# Fitting a minibinder to a Thermococcus PadR protein

The target is a protein from Thermococcus that contains the N-terminal domain of a PadR transcription regulator. The binding site spans several helices and nearby loops, mixing aromatic side chains with arginines and lysines.

Target sequence: MERPNFRGYMKILILDLLKEPKHGYGIMTELEERYGIKLSAGTVYPILASLRKDGLIEVAETGDREKKNYVVTEKGLRYLEEHEEELEEVKKRMHAYRTFLELGGDELKEAFRELFRSIEDLTDEQREELRGTFREFARRIRRILLEGE

The starting minibinder, 82 residues long: MTEIEIILEIAGALFPPEPYQILADDFAEVAREVEAAADGSLTPEELEQEKADLAWEMFFFSLFNYGLDAERRERRGRRRRR

Predicted complex (target, then binder):
């Protein structure tokens, strides 16, 4: 089975969420709550447009033209059935990723983003402090895992 | 260096060529879609920031998943040596 890329992961997860009607902000909220993935409207709406172009989702009738809900079509349901094994694998990976984020991985991501922006401009003192920090961090993780055996 | 250039340099150092190319291609595709969806409504700075935020999210997602796949490859390699 070929592993999907990031866009493929998001497409099949969004399609699965739309088994029940949701508007775009509802989709963003569910992705964050279930999987820890923070996507902007600028990223989510092109994916919705792609799914709609492929006939996998449609705009649900609501009577309120300002509240556009999306929902999976019958073609979209068949797609999910045909790719059930892929969907389950994607969900397992996303659940593991969410666990990492809940353990503080989201804060760690931000700290590394800041570090990487500055990596070429670090002073010798900053390099020495970071070396110690990384060694202690690694030591602590290994200790925690050993004690939990 | 731009944030995107930083991300790609780091990814090139951390990933073998195949996972690196997958990430780079995936980012290029999604970035084009983001730019097209904006349709000129964003300043160049705003668009670059949007693409940078996305690139960082994709980078960490890819790094996590690469680590998971590396563990699976190592287990398969041990089985073949039997």
């Amino acid at each position: 089975m070929e592993r999907p890329n990031f866009r493929g992961y998001m497409k099949i997860l969004i399609l699965d969420l739309l088994k029940e009607p949701k508007h775009g902000y509802g989709i963003m909220t569910e992705l964050e709550e279930r999987y820890g993935i923070k996507l902007s409207a600028g990223t989510v709406y092109p994916i919705l447009a792609s799914l709609r172009k492929d006939g996998l989702i449609e705009v649900a009738e609501t009577g309120d033209r300002e509240k556009k809900n999306y929902v999976v079509t019958e073609k979209g349901l068949r797609y999910l059935e045909e790719h059930e094994e892929e969907l389950e694998e994607v969900k397992k990976r996303m659940h593991a990723y969410r666990t990492f984020l809940e353990l503080g991985g989201d804060e760690l991501k931000e700290a590394f983003r800041e570090l990487f922006r500055s990596i070429e401009d670090l002073t010798d003192e900053q390099r020495e402090e970071l070396r110690g920090t990384f060694r202690e961090f690694a030591r602590r993780i290994r200790r925690i895992l050993l004690e939990g055996e | 260096m731009t944030e995107i250039e930083i991300i790609l340099e780091i990814a090139g150092a951390l990933f073998p060529p195949e996972p690196y190319q997958i990430l780079a291609d995936d980012f290029a595709e999604v970035a084009r879609e983001v730019e097209a969806a904006a349709d000129g409504s964003l300043t160049p700075e705003e668009l670059e920031q949007e693409k940078a935020d996305l690139a960082w999210e994709m980078f960490f997602f890819s790094l996590f998943n690469y680590g998971l796949d590396a563990e699976r490859r190592e287990r398969r390699g041990r089985r073949r040596r039997r």

Every structure and binding effect here is computed by a predictive model rather than measured. Each mutant is built on, and compared with, the best design so far: the incumbent. Changes are always in the binder.

## 1. Ala37Phe + Glu57Phe

Ala37, in helix 2, rests against target Pro46, while Glu57, in helix 3, forms a salt bridge with target Lys109. Where does Ala37Phe + Glu57Phe land relative to the start?

Result: On par in the prediction, so the start stays. Phe37 meets target Ala41, Gly42 and Tyr45, and Phe57 meets target Phe6, Ile37, Leu39 and Tyr97. The added packing may merely offset the lost salt bridge.

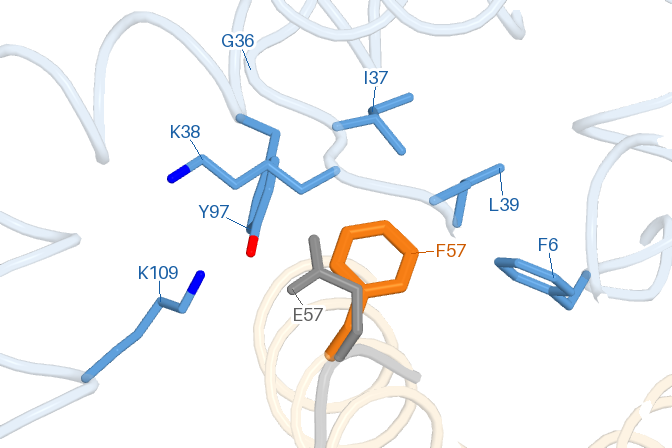
Glu57Phe, with the old side chain gray, the new one orange, and target residues including Phe6, Tyr97 and Lys109 blue. These views use one predicted model apiece and draw its polar contacts as dashes; a bond that most other predictions lack is treated as absent in the text.

## 2. Asp26Tyr + Val30Gln

In helix 2, Asp26 hydrogen-bonds to the target's Asn5 and Phe6 backbone, and Val30 leans on target Arg7. What does Asp26Tyr + Val30Gln do to complex formation?

Result: It is predicted to be disfavored. The mutant cannot be placed reliably, so its contacts offer no explanation, and either change could be responsible.

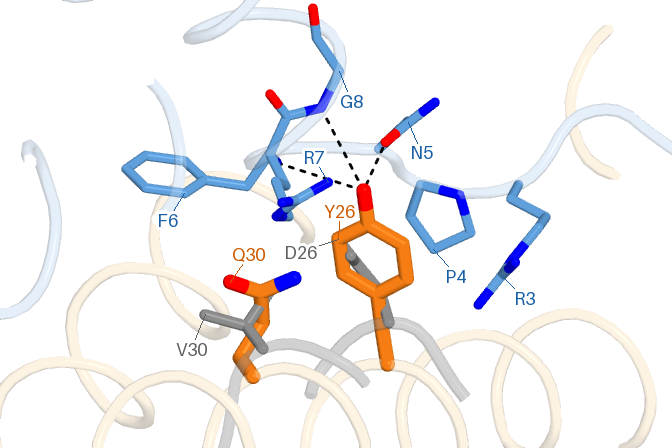
Asp26Tyr + Val30Gln beside target Asn5, Phe6 and Arg7.

## 3. Trp56Tyr

Trp56, in helix 3, lies against target Arg113 and Phe116. Is Trp56Tyr likely to hurt the interaction?

Result: No, it is predicted to help greatly, and this mutant becomes the incumbent. Tyr56 keeps both neighbors, adds target Lys109, and hydrogen-bonds to the backbone of Lys109 and Arg113. A smaller ring tipped with a hydroxyl seems to suit this helix, supplying polar bonds while preserving aromatic packing.

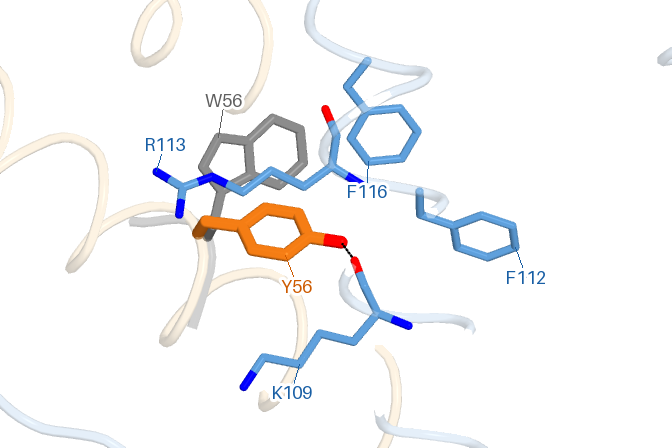
Trp56Tyr with target Lys109, Phe112, Arg113 and Phe116.

## 4. Glu29Asn

Glu29, in helix 2, pairs with the positive charge of target Arg7. Is Glu29Asn affinity-enhancing, affinity-reducing or neutral?

Result: Predicted to be neutral, and not kept. Asn29 has no lasting target contact, which suggests that this salt bridge contributes little.

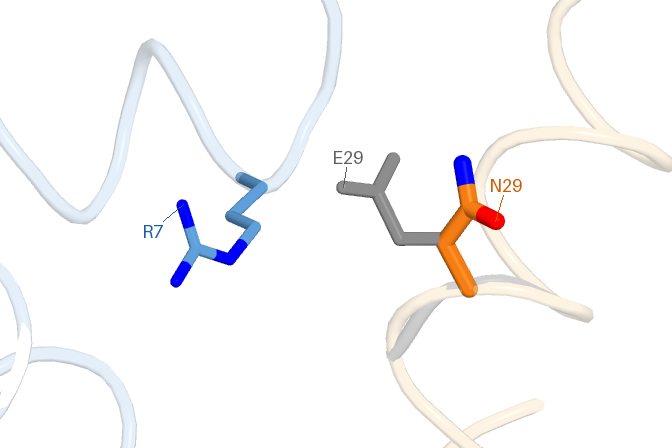
Glu29Asn beside target Arg7.

## 5. Asp53Trp

Asp53, in helix 3, forms a salt bridge with target Arg113. Is Asp53Trp bad news for binding?

Result: Yes, predicted binding suffers badly. Trp53 lies against Arg113 and bonds to the backbone of target Lys38, but the salt bridge is gone and binder Tyr56 loses target Lys109. The bulky ring probably both sacrifices a useful charge and disturbs its neighbors.

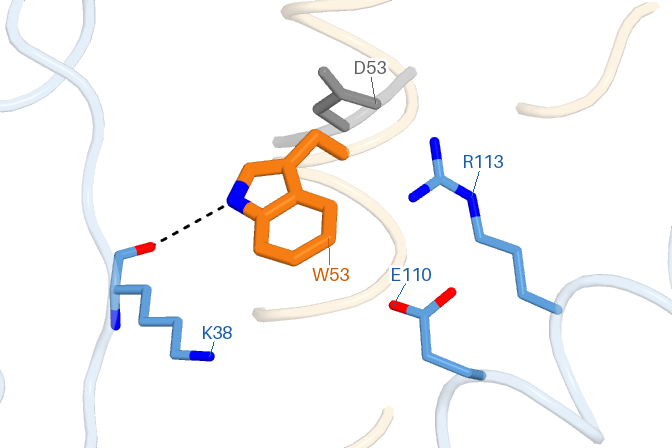
Asp53Trp with target Lys38, Glu110 and Arg113.

## 6. Asn65Arg

Asn65, in helix 3, hydrogen-bonds to target Arg93. Where does Asn65Arg land relative to the incumbent?

Result: Level with it in the prediction, and not kept. Arg65 bonds to the target's Tyr9 and Pro4 backbone, but repulsion from nearby Arg93 may cancel the gain.

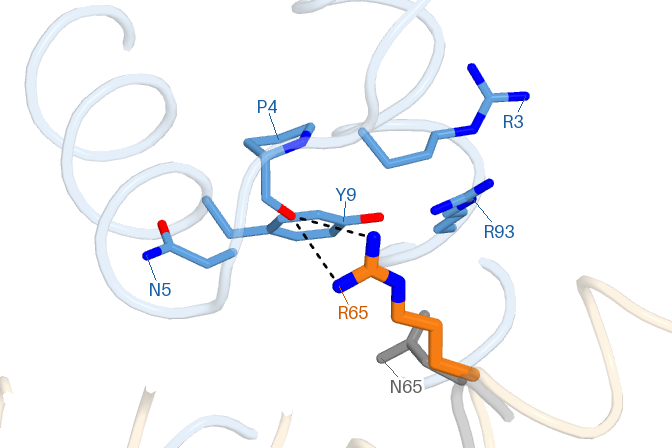
Asn65Arg with target Pro4, Tyr9 and Arg93.

## 7. Glu29Asp

Glu29Asp shortens the helix 2 side chain that pairs with target Arg7, while keeping its charge. How does complex formation respond?

Result: It is predicted to be essentially unaffected, so the incumbent stays. Asp29 no longer holds Arg7, another sign that this pairing is dispensable.

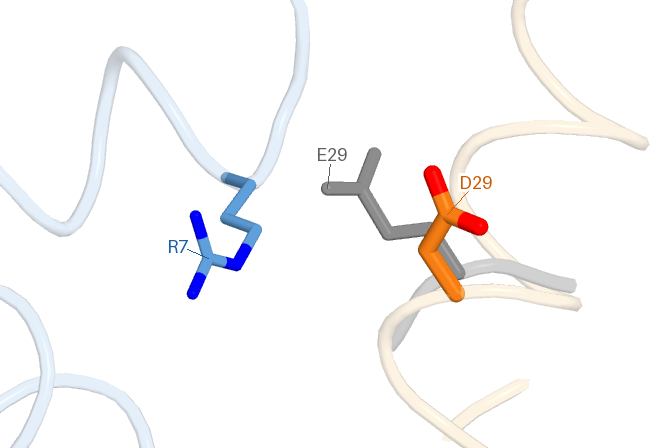
Glu29Asp beside target Arg7.

## 8. Ala70Gln

Ala70, in helix 3, has no persistent contact with the target. Is Ala70Gln likely to hurt the interaction?

Result: No, the modelled interaction stays about the same, and the change is dropped. Gln70 finds no partner either, presumably because it lies outside the interface.

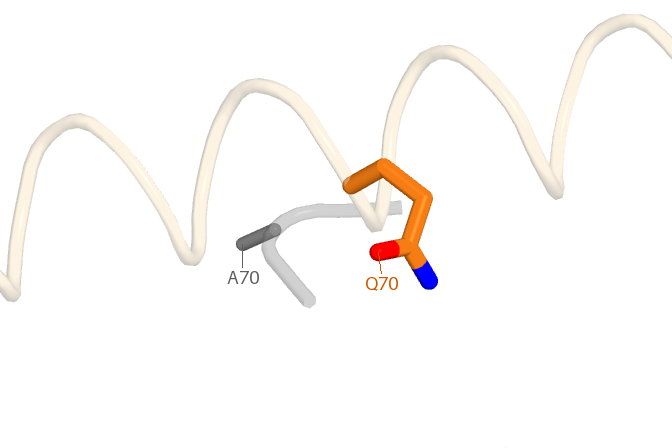
Ala70Gln, with the old binder laid onto the new pose and no target residue close enough to draw.

## 9. Val30Met

Val30, in helix 2, touches target Arg7. Does Val30Met enhance affinity, reduce it or leave it alone?

Result: It enhances predicted affinity, giving a new incumbent. Met30 retains Arg7 and also reaches target Phe6, although binder Glu29 loses its salt bridge. The longer, flexible side chain probably covers nonpolar surface beyond valine's reach.

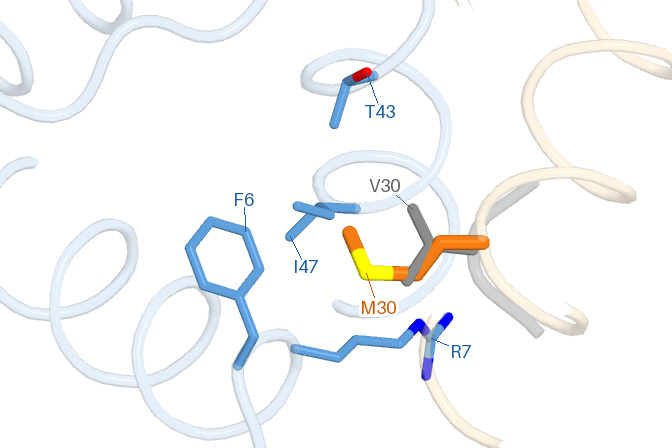
Val30Met with target Phe6, Arg7, Thr43 and Ile47.

## 10. Ile22Gln + Asp53Trp

Ile22, in helix 2, only grazes target Arg3, while Asp53 pairs with target Arg113. Does Ile22Gln + Asp53Trp spell trouble?

Result: Yes, predicted binding falls sharply. Gln22 has no regular partner, and Trp53 trades the salt bridge for contact with target Lys38. Binder Asp26 also loses its bonds to the target backbone. Given mutant 5, Asp53Trp is the likelier cause.

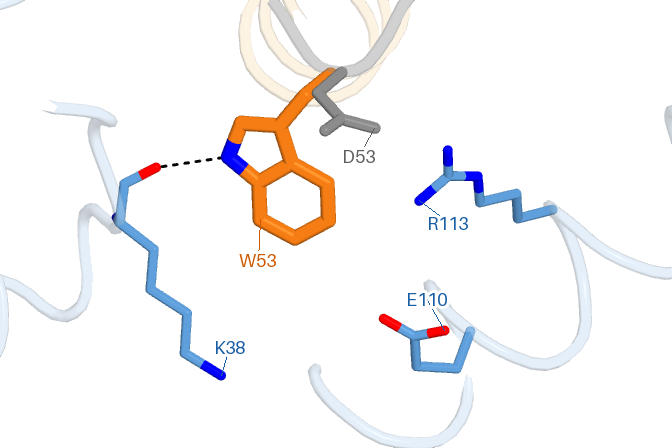
Asp53Trp near target Lys38, Glu110 and Arg113.

## 11. Glu29Phe + Asn65Met

Glu29 now just brushes target Arg7, and Asn65 still hydrogen-bonds to target Arg93. Where does Glu29Phe + Asn65Met rank against the incumbent?

Result: Above it in the prediction, so both changes carry forward. Phe29 rests on Arg7. Met65 nestles among target Tyr9, Glu89, Val90, Arg93 and Met94, and binder Phe61 gains target Met10 and Val90. Broader nonpolar packing is a plausible reason, though neither change is tested alone.

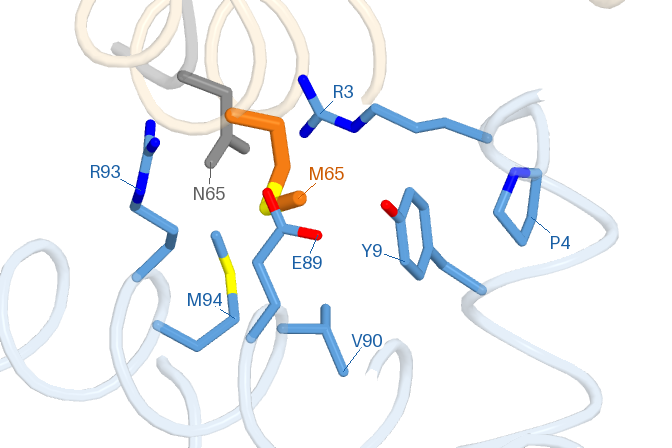
Asn65Met among target Tyr9, Glu89, Val90, Arg93 and Met94.

## 12. Glu33Ser + Glu57Tyr

Glu33, in helix 2, pairs with target Arg7 and touches target Pro46. Glu57 pairs with target Lys109 and bonds to the backbone of target Lys38. What should Glu33Ser + Glu57Tyr do to complex formation?

Result: It is predicted to be strongly disfavored. Ser33 keeps Pro46, and Tyr57 keeps the backbone bond while meeting target Phe6 and Leu39, but both salt bridges vanish. Mutant 1 tolerates losing Glu57, which hints that Glu33 matters more, though the backgrounds differ and neither change is isolated.

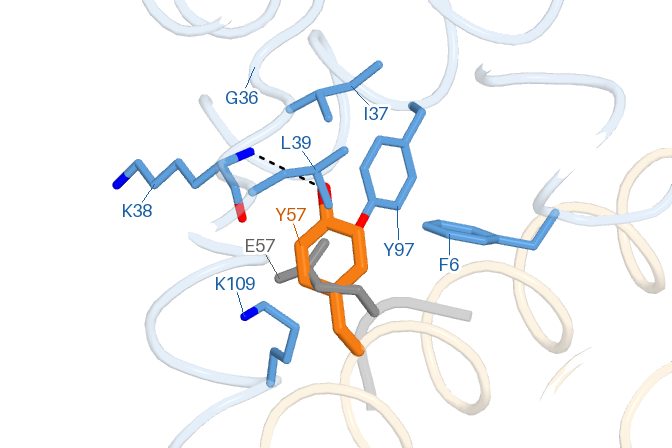
Glu57Tyr with target Phe6, Lys38, Leu39 and Lys109.

## 13. Ile10Lys

Ile10, in helix 1, sits against target Phe116. Is Ile10Lys likely to harm the interaction?

Result: Yes, the predicted harm is large. Lys10 fails to settle on the target, and binder Glu3 loses its salt bridge to target Arg113. A positive charge probably makes a poor partner for an aromatic patch flanked by arginines.

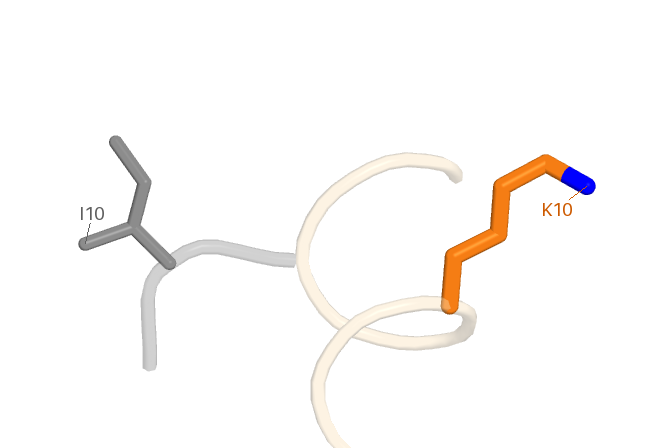
Ile10Lys, with the old binder overlaid on the new pose and no target residue near enough to show.

## 14. Leu54Ile

Leu54, in helix 3, makes only glancing contact with target Phe6, Leu39 and Thr43. Is Leu54Ile affinity-enhancing, affinity-reducing or neutral?

Result: Strongly affinity-reducing in the prediction. Ile54 touches Thr43, while binder Ile22 and Asp26 leave target Asn5 for residues further along. Isoleucine branches closer to the backbone and may shift the helices, but the local contacts do not explain so large a drop.

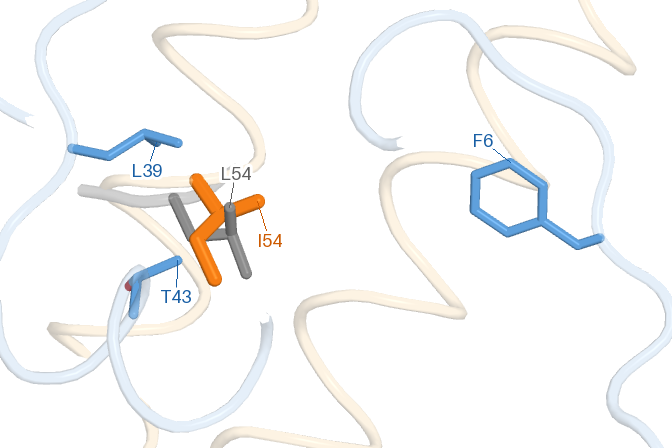
Leu54Ile with target Phe6, Leu39 and Thr43.

## 15. Ile10Val + Phe64His

Ile10 contacts target Phe116, and Phe64, in helix 3, lies against target Tyr97 and Phe100. Is Ile10Val + Phe64His bad news?

Result: Yes, modelled binding suffers. Val10 still reaches Phe116, whereas His64 keeps Tyr97 but loses Phe100. The smaller, more polar ring may be responsible, though the valine could contribute.

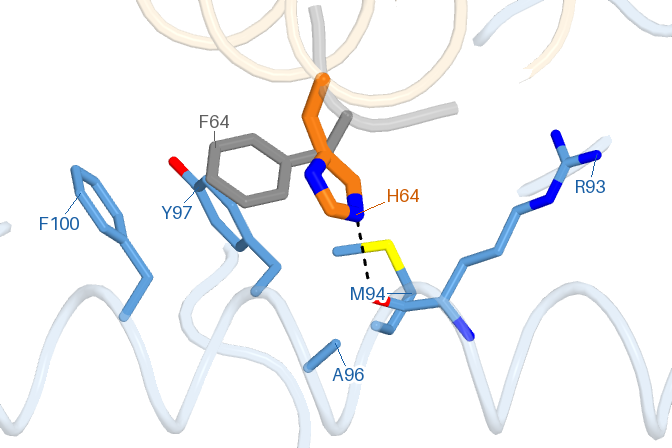
Phe64His with target Arg93, Tyr97 and Phe100.

## 16. Tyr66Asn

Tyr66, in helix 3, leans on target Arg3 and bonds to the backbone of target Pro4. Where does Tyr66Asn land?

Result: On par with the incumbent in the prediction, and not kept. Asn66 hydrogen-bonds to Arg3, which may compensate for the missing ring.

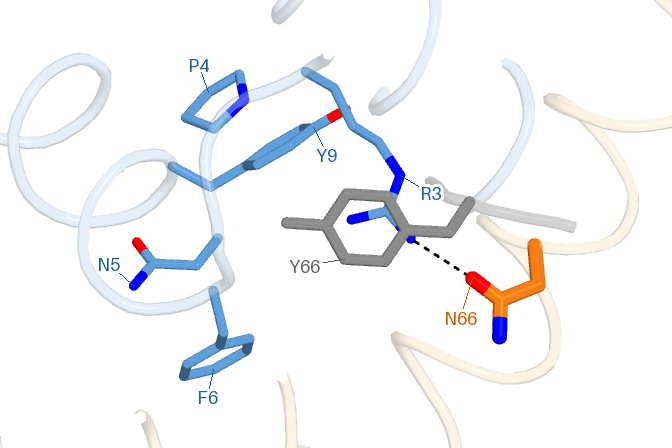
Tyr66Asn beside target Arg3, Pro4 and Tyr9.

## 17. Phe64Asp

Phe64 sets its ring against target Tyr97 and Phe100, and its backbone bonds to target Arg93. How does Phe64Asp affect complex formation?

Result: It is predicted to be disfavored. Asp64 keeps the backbone bond but loses both aromatic partners, and binder Met65 slips from target Val90 and Met94. As mutant 15 hints, this spot seems to prefer a nonpolar ring.

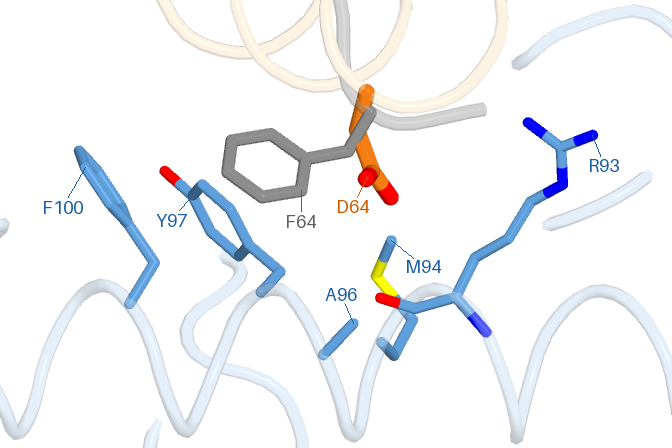
Phe64Asp with target Arg93, Met94, Tyr97 and Phe100.

## What this target wants

The best design is mutant 11, which carries Glu29Phe + Val30Met + Trp56Tyr + Asn65Met. It is predicted to bind far better than the start, with a confidently modelled interface.

Final sequence: MTEIEIILEIAGALFPPEPYQILADDFAFMAREVEAAADGSLTPEELEQEKADLAYEMFFFSLFMYGLDAERRERRGRRRRR

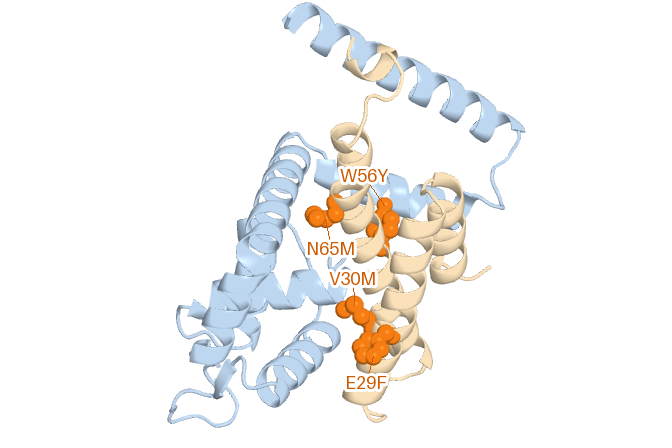
The final complex, with the target pale blue, the binder pale orange, and side chains that differ from the start as orange spheres.

The predictions favor nonpolar side chains over the target's aromatic patches. Binder Ile10 and Tyr56 cover target Phe116, with the tyrosine also bonding to the target backbone. Binder Met30 and Phe61 meet target Phe6, and binder Phe64 lies against target Tyr97 and Phe100. Binder Phe29 and Met65 are favored as a pair.

Around this packing, the predictions favor acidic side chains at particular places: binder Asp53 facing target Arg113 and, less certainly, binder Glu33 facing target Arg7 and binder Asp26 beside target Asn5. Binder position 29 needs no charge, and positions 66 and 70 tolerate the polar replacements tried.

In the binder, the predictions argue against a bulky ring at 53, a positive charge at 10, a polar or acidic side chain at 64, and even the mild-looking swap of leucine for isoleucine at 54.